# Tuning a nanobody against FlgB

Our target was the flagellar basal body rod protein FlgB from Planctomycetaceae: MLPFPSHIDQVSTLAQVAELRHRVISHNLANVNTPNYQRLDLAFEEDFLKAVRRGSDHRVVQPEIIEEEDFPVGLDGNNVDLDREVGQLQRNSLLFQTYSQILSAHLDSMRRAMQG

Our starting nanobody, numbered sequentially along its chain, was: QVQLQESGGGLVQAGGSLRLSCAASGRTFLINVTGWFRQAPGKEREFVAAIRLSDGSTYDADSVKGRFAISRDNAKNTVYLQMNSLKPEDTAVYYCAATANRKPRSNSEIYFYWGQGTQVTVSS

Here is the predicted structure of the unmutated complex.
């Protein structure tokens, strides 16, 4: 086992970024009808998991909010696709639930170890 | 998650100076850049300055360049805005804002954490 932060720290980080991603997606949804709005994306998980796989210090990987300028725009200059954003919201909610369950199971395991 | 609290606002005479503080608390991992915006009555919110917390690099609006200086103290999770040579036109509510972005940027859309604001009033 490499001397890196525990898997629980990694899952906690992913959960925190998932909360930020929820805000980003919600912002896009709130602006689905705003003329000239450019959707926001959040870059994190690919670089983070790459650092984890290499055994590098993944704590130096930082999330980045990006304006997406490459998507096709509608007649109002807005590039938000409602169905796509809803799908991303649903995926992100499932990931957050999964991370939350992993963290809860760890706390239960720690509680059981202390009891016996 | 992340909470930002401004302080240091008040009433000051034209030509005077004031230092604003923005203290961050909570899960500050999500903050890479902290900046200041301001909003005068009847006007849209405008960018003032931003600083990247990792290396202290800054980006200032042209309207305040040379008069305002943004700085940080990472040990205290605090960002400061030193405002010198204040003019009545600088009167506004000043908001601290933070973003996960790696570069200081002026567009408010990427700042997802905001303070409540502190009033700065510059009298003639």
């Amino acid at each position: 086992m490499l001397p890196f932060p525990s898997h629980i720290d990694q899952v906690s980080t992913l959960a925190q970024v998932a909360e930020l991603r929820h805000r980003v997606i919600s912002h896009n949804l709130a602006n689905v009808n705003t003329p000239n709005y450019q959707r926001l994306d959040l870059a994190f998980e690919e670089d983070f998991l790459k650092a984890v796989r290499r055994g590098s210090d993944h704590r130096v990987v930082q999330p980045e909010i990006i304006e997406e300028e490459d998507f096709p725009v509608g007649l109002d200059g807005n590039n938000v696709d409602l169905d796509r954003e809803v799908g991303q919201l649903q995926r992100n909610s499932l990931l957050f639930q999964t991370y939350s369950q992993i963290l809860s199971a760890h706390l239960d395991s720690m509680r059981r170890a202390m009891q016996g | 998650q992340v909470q930002l609290q401004e302080s240091g606002g008040g009433l000051v005479q034209a030509g005077g100076s004031l230092r604003l503080s923005c203290a961050a608390s909570g899960r500050t991992f999500l903050i890479n850049v902290t900046g200041w915006f301001r909003q005068a009555p009847g006007k849209e919110r405008e960018f003032v300055a931003a600083i990247r917390l990792s290396d202290g690099s800054t980006y200032d609006a042209d309207s305040v360049k040379g008069r305002f200086a943004i700085s940080r103290d990472n040990a205290k999770n605090t960002v400061y805005l030193q405002m010198n040579s204040l003019k009545p036109e600088d009167t506004a509510v000043y908001y601290c804002a933070a973003t996960a972005n790696r570069k200081p940027r002026s567009n408010s859309e990427i700042y997802f954490y905001w303070g409540q604001g502190t009033q700065v009033t510059v009298s003639s």

Every gain, loss and unchanged result here, like every structure, was estimated by computation rather than measured.

## CDR1 and CDR3 on the target's helix and strand

We began with p.Phe29Trp/p.Asn101Tyr. The binder's Phe29, in CDR1, lay against target Thr13, Val17 and Pro63, while Asn101, in CDR3, touched target Ile65 and hydrogen-bonded to its backbone. The mutant was predicted to be tolerated, and the parent sequence, our running best, stayed unchanged. Trp29 kept the old contacts and added hydrogen bonds to target Gln16 and Gln62; Tyr101 reached target Ile66 but lost the backbone bond. Gains and losses may have cancelled.

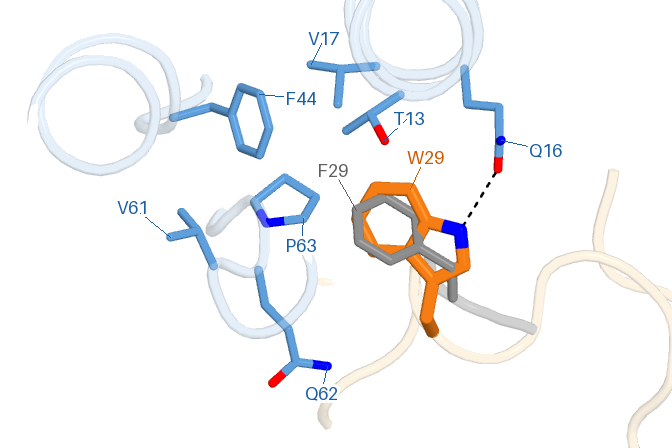
Here is p.Phe29Trp, with the old side chain gray, the new one orange and target residues, including Thr13, Gln16, Val17 and Pro63, blue. Dashes in these pictures mark polar contacts in a single prediction; the discussion ignores those that don't recur across predictions.

Next came p.Arg105Ile/p.Tyr113Val, both in CDR3. Arg105 had no lasting partner, whereas Tyr113 rested on Leu20 and Arg23 of the target helix. This pair was predicted to be severely damaging. No reliable binding arrangement emerged. Valine may have been too short to replace the ring, but either substitution could have been responsible.

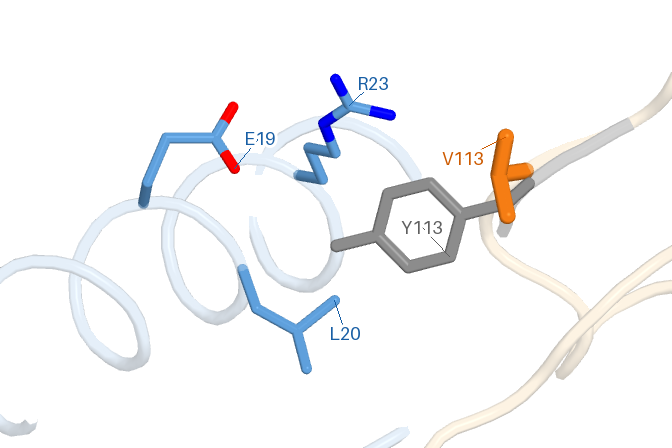
The p.Tyr113Val substitution is overlaid on the parent's pose beside target Glu19, Leu20 and Arg23.

With p.Thr99Ile, we changed a CDR3 residue that only grazed target Ile65. The prediction was that this would be damaging. Ile99 did settle against Ile65, but the binder's Asn101 and Asn107 lost their hydrogen bonds to target Ile65 and Glu67. Perhaps the extra bulk nudged the loop out of place.

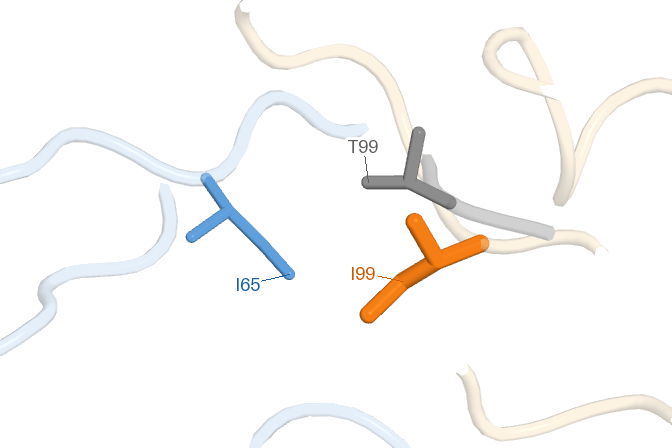
Here p.Thr99Ile appears beside target Ile65.

The mutant p.Arg105Asn/p.Tyr113Arg revisited the unengaged arginine and the tyrosine lying on target Leu20 and Arg23. It was predicted to be highly damaging, and the nanobody could not be placed with confidence. Losing the ring and putting a positive charge near Arg23 offered a plausible explanation, although position 105 had changed too.

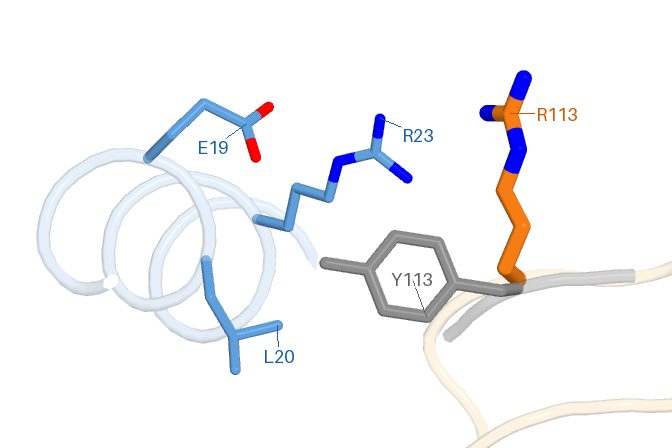
Superimposed on the parent's pose, p.Tyr113Arg is shown with target Glu19, Leu20 and Arg23.

## CDR1 around the target's Gln16

What about p.Arg27Ser? The long arginine in CDR1 had leaned on target Gln16. This substitution was predicted to be advantageous, and the mutant became the parent sequence. Ser27 hydrogen-bonded to Gln16, while the binder's Leu30 reached target Pro63 and its Ala100 formed a backbone hydrogen bond with target Ile65. A small hydroxyl probably suited the glutamine's amide better than a long, flexible side chain did.

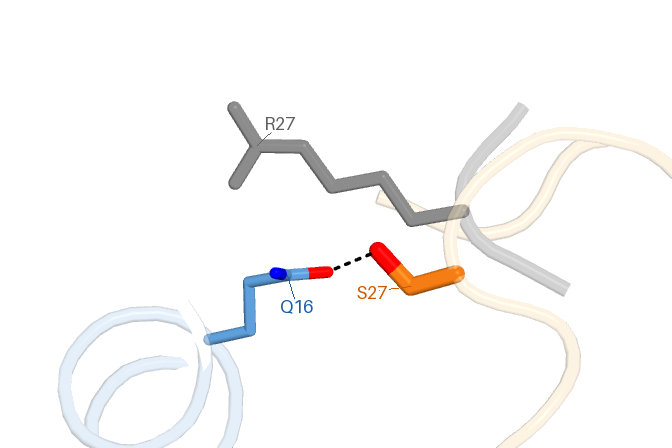
This view shows p.Arg27Ser next to target Gln16.

On that background, p.Phe29Pro replaced the ring that now touched target Thr13, Gln16, Val17 and Pro63. Its predicted effect was damaging. Proline made only a glancing contact with Gln16, and the binder's Ser27 lost its hydrogen bond. Proline presumably could not cover this patch, and its rigid backbone may also have reshaped the loop.

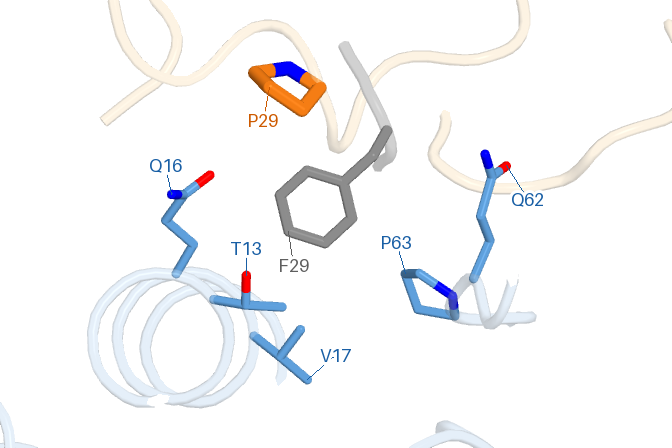
Target Thr13, Gln16, Val17, Gln62 and Pro63 are drawn around p.Phe29Pro.

In p.Ser27Asp/p.Leu30Phe, we exchanged the serine bonded to target Gln16 and the leucine touching target Pro63. Together they were predicted to be strongly damaging. There was no trustworthy complex to inspect, so contacts could not tell us whether the new charge, the larger ring or both were at fault.

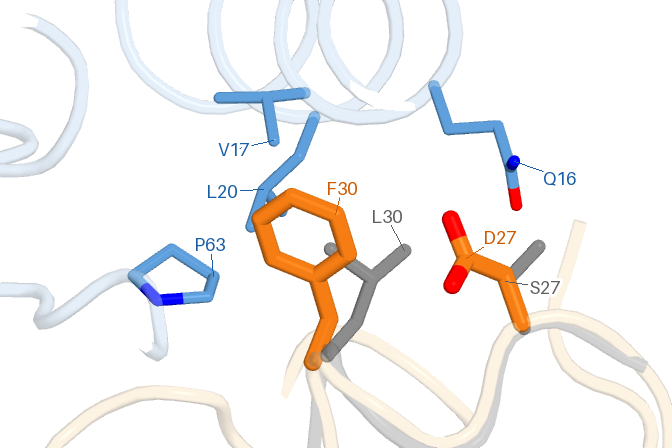
Both substitutions of p.Ser27Asp/p.Leu30Phe are mapped onto the parent's pose near target Gln16, Val17, Leu20 and Pro63.

## The strand edge and the neighboring helix

We then tried p.Arg102Lys/p.Glu109Gly in CDR3. Arg102 had formed a salt bridge with target Glu64, and Glu109 had rested against target His27. The combination was predicted to be advantageous, so both substitutions entered the parent sequence. Lys102 still touched Glu64, without the salt bridge, and the Gly109 backbone hydrogen-bonded to His27. The binder's Phe112 also regained a contact with target Leu40. Glycine's flexibility may have helped the loop settle, but neither substitution was tested alone.

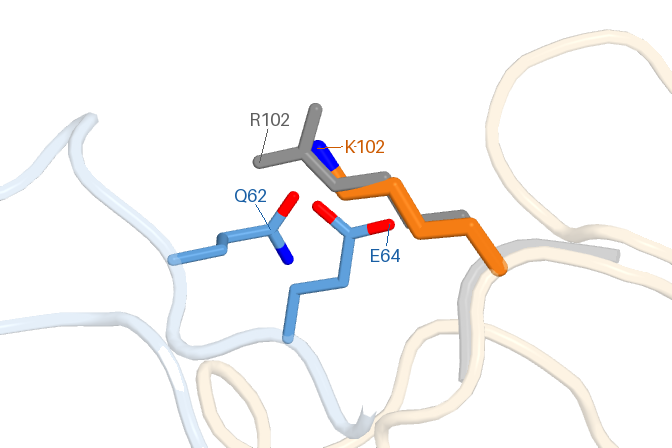
Here we see p.Arg102Lys with target Gln62 and Glu64.

The mutant p.Phe29Ser/p.Ala100Asn involved both loops. Phe29 had spanned the target helix and Pro63, while Ala100 had sat against target Ile65, bonded backbone to backbone. A severely damaging effect was predicted, with no dependable placement of the binder. Stripping away the ring or crowding the strand could each have contributed.

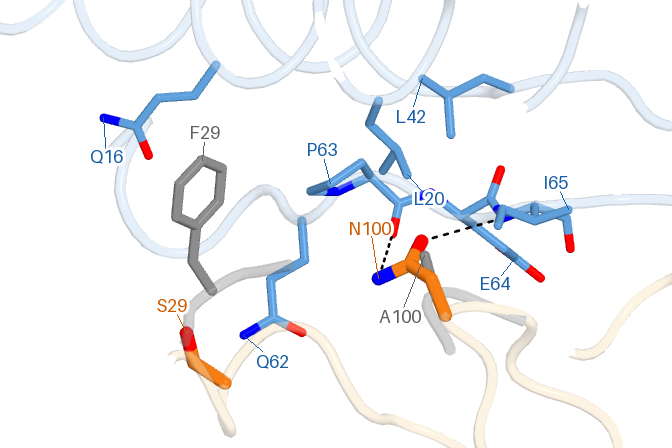
The pair p.Phe29Ser/p.Ala100Asn is shown among target residues including Gln16, Leu20, Pro63 and Ile65.

With p.Ser27Asn/p.Tyr113Asp, we altered two of the binder's helix contacts: the serine bonded to target Gln16 and the tyrosine on target Leu20 and Arg23. This was predicted to be damaging. Asn27 touched Gln16 without a hydrogen bond, and Asp113 made a salt bridge with Arg23 but left Leu20. The new charge pair apparently did not repay those losses.

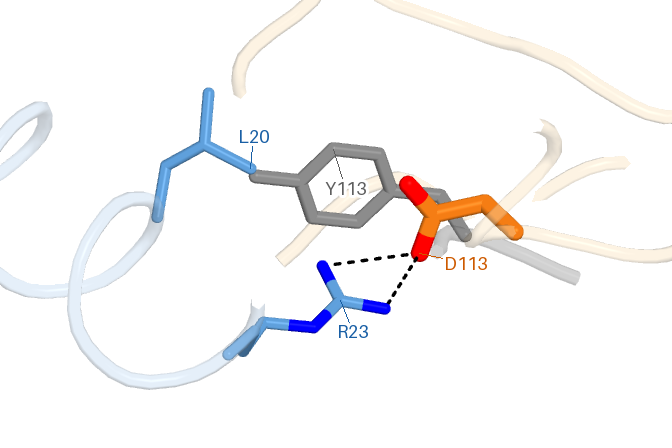
This close-up places p.Tyr113Asp beside target Leu20 and Arg23.

Then p.Phe29Val put a branched hydrophobic residue in place of the ring on target Thr13, Gln16, Val17 and Pro63. Valine was predicted to be damaging. It scarcely reached Gln16, and although the binder's Leu30 picked up helix contacts, its Asn32 and Ala100 lost hydrogen bonds to the target backbone. Taken with proline and tryptophan, this suggested that the site needed a large aromatic surface, beyond hydrophobicity alone.

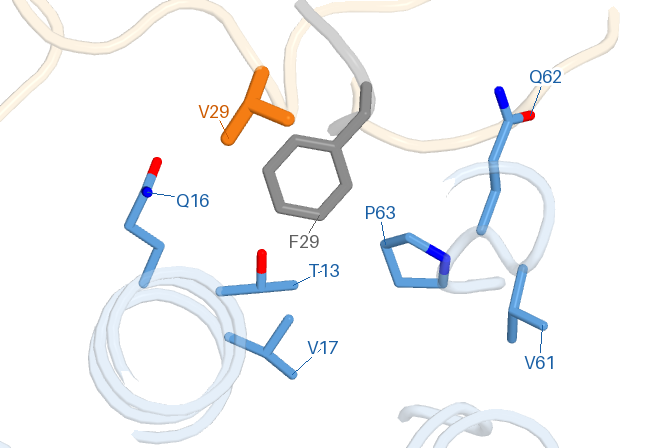
Here p.Phe29Val is seen with target residues including Thr13, Gln16, Val17 and Pro63.

## The rim of the site, from the target's Glu67 to Gln16

Back in CDR3, p.Ile110Tyr changed a residue resting on target Leu40. The mutant was predicted to be damaging. Yet tyrosine kept the Leu40 contact and added a hydrogen bond to target Glu67. The contacts did not explain this result, a reminder that an added bond need not improve a design.

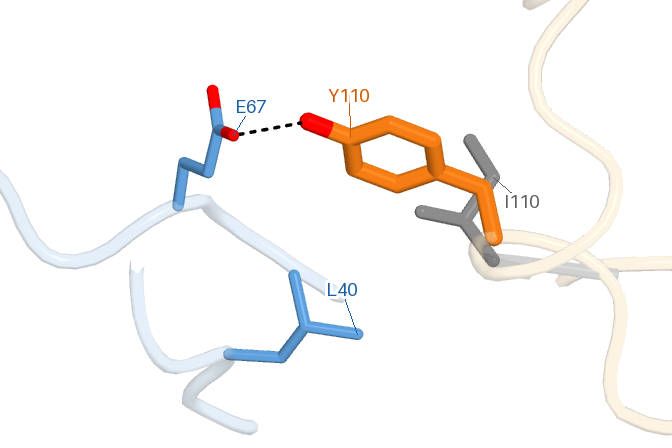
Target Leu40 and Glu67 accompany p.Ile110Tyr in this view.

The substitution p.Ser27Arg restored the original CDR1 residue in place of the serine bonded to target Gln16. Going back was predicted to be damaging. Arginine again leaned on Gln16 without the hydrogen bond, and no other contacts changed. We had now seen serine preferred in both directions, which supported the idea that its bond mattered.

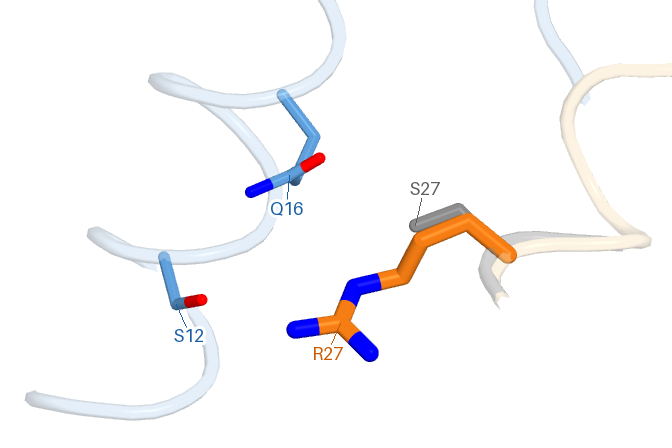
The reversion p.Ser27Arg is drawn with target Ser12 and Gln16.

And p.Asn107Arg? In the parent sequence, this CDR3 asparagine only brushed target Glu67. Arginine was predicted to be tolerated, and it was not carried forward. It formed a salt bridge with Glu67, while the binder's Asn32 lost a hydrogen bond to target Gln62. That may have been an even trade, particularly as surface salt bridges compete with water.

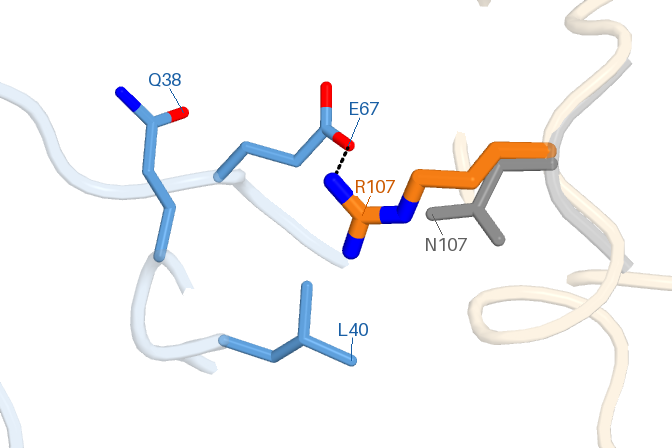
Here is p.Asn107Arg alongside target Gln38, Leu40 and Glu67.

## CDR3 along the target's Ile65

In p.Asn101Met, we replaced an asparagine that by now touched target Ile65 without hydrogen-bonding to it. Methionine was predicted to be advantageous and joined the parent sequence. It lay along target Ile65 and Glu67, and the binder's Lys102 gained a backbone hydrogen bond with Ile65, although Phe112 and Tyr113 let go of target Leu40 and Leu20, respectively. A flexible, nonpolar chain probably suited the isoleucine and let the backbones pair more closely. Tyrosine had brought no net gain here, but it was bulkier and had come with another substitution.

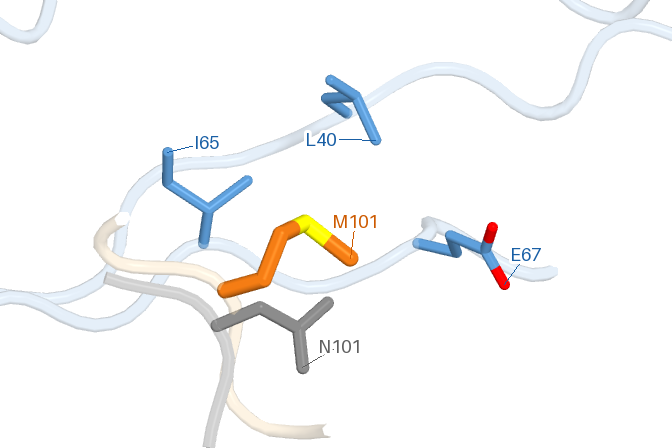
This view shows p.Asn101Met with target Leu40, Ile65 and Glu67.

The mutant p.Arg52Leu/p.Ala100Leu changed a CDR2 arginine that skimmed target Glu64 and the CDR3 alanine paired with target Ile65. The two together were predicted to be damaging. Leu52 found no stable partner. Leu100 kept its backbone bond and reached target Leu20, Pro63 and Glu64, but the binder's Lys102 lost its bond to Ile65. Extra bulk may have disturbed the pairing, though removing a positive charge near Glu64 could also have mattered.

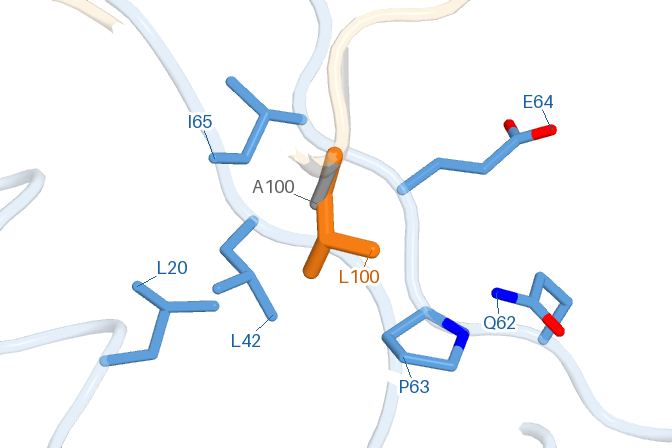
The p.Ala100Leu substitution appears among target residues including Leu20, Pro63, Glu64 and Ile65.

## The whole interface

The best design overall carried p.Arg27Ser/p.Asn101Met/p.Arg102Lys/p.Glu109Gly. Relative to the start, this set was predicted to be strongly advantageous, with moderate confidence in the modelled interface.

Its sequence was: QVQLQESGGGLVQAGGSLRLSCAASGSTFLINVTGWFRQAPGKEREFVAAIRLSDGSTYDADSVKGRFAISRDNAKNTVYLQMNSLKPEDTAVYYCAATAMKKPRSNSGIYFYWGQGTQVTVSS

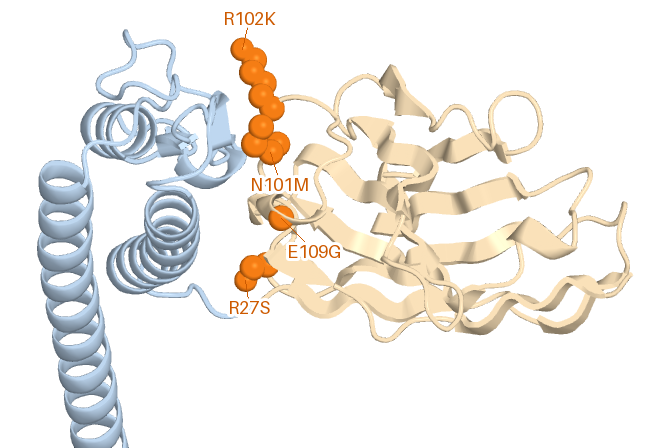
The final complex is shown with the target pale blue, the binder pale orange and the side chains that differ from the start as orange spheres.

So what did FlgB want from a binder? In CDR1, the predictions favored a large aromatic residue at position 29, bridging target Thr13, Gln16, Val17 and Pro63, and a small serine at 27 to hydrogen-bond with Gln16. The binder's Asn32, never varied, held the backbone of target Pro63.

In CDR3, they favored backbone pairing with target Ile65 through positions 100 and 102, with alanine retained at 100 and a flexible, nonpolar methionine at 101. Lys102 beside target Glu64 and Gly109 against target His27 were favored as a pair. The binder's Arg105 ended up in a salt bridge with target Glu67, while its Phe112, also never varied, covered target Leu20, Arg23, Val24, His27 and Ile65.

The predictions argued against shrinking position 29, restoring arginine at 27, or introducing the bulkier Ile99 or Tyr110. They also suggested keeping Ala100 and Tyr113, although those were changed only in double mutants and Tyr113 was not among the final contacts. Above all, they favored preserving aromatic coverage of the helix and backbone pairing along the strand over simply adding side-chain contacts or salt bridges.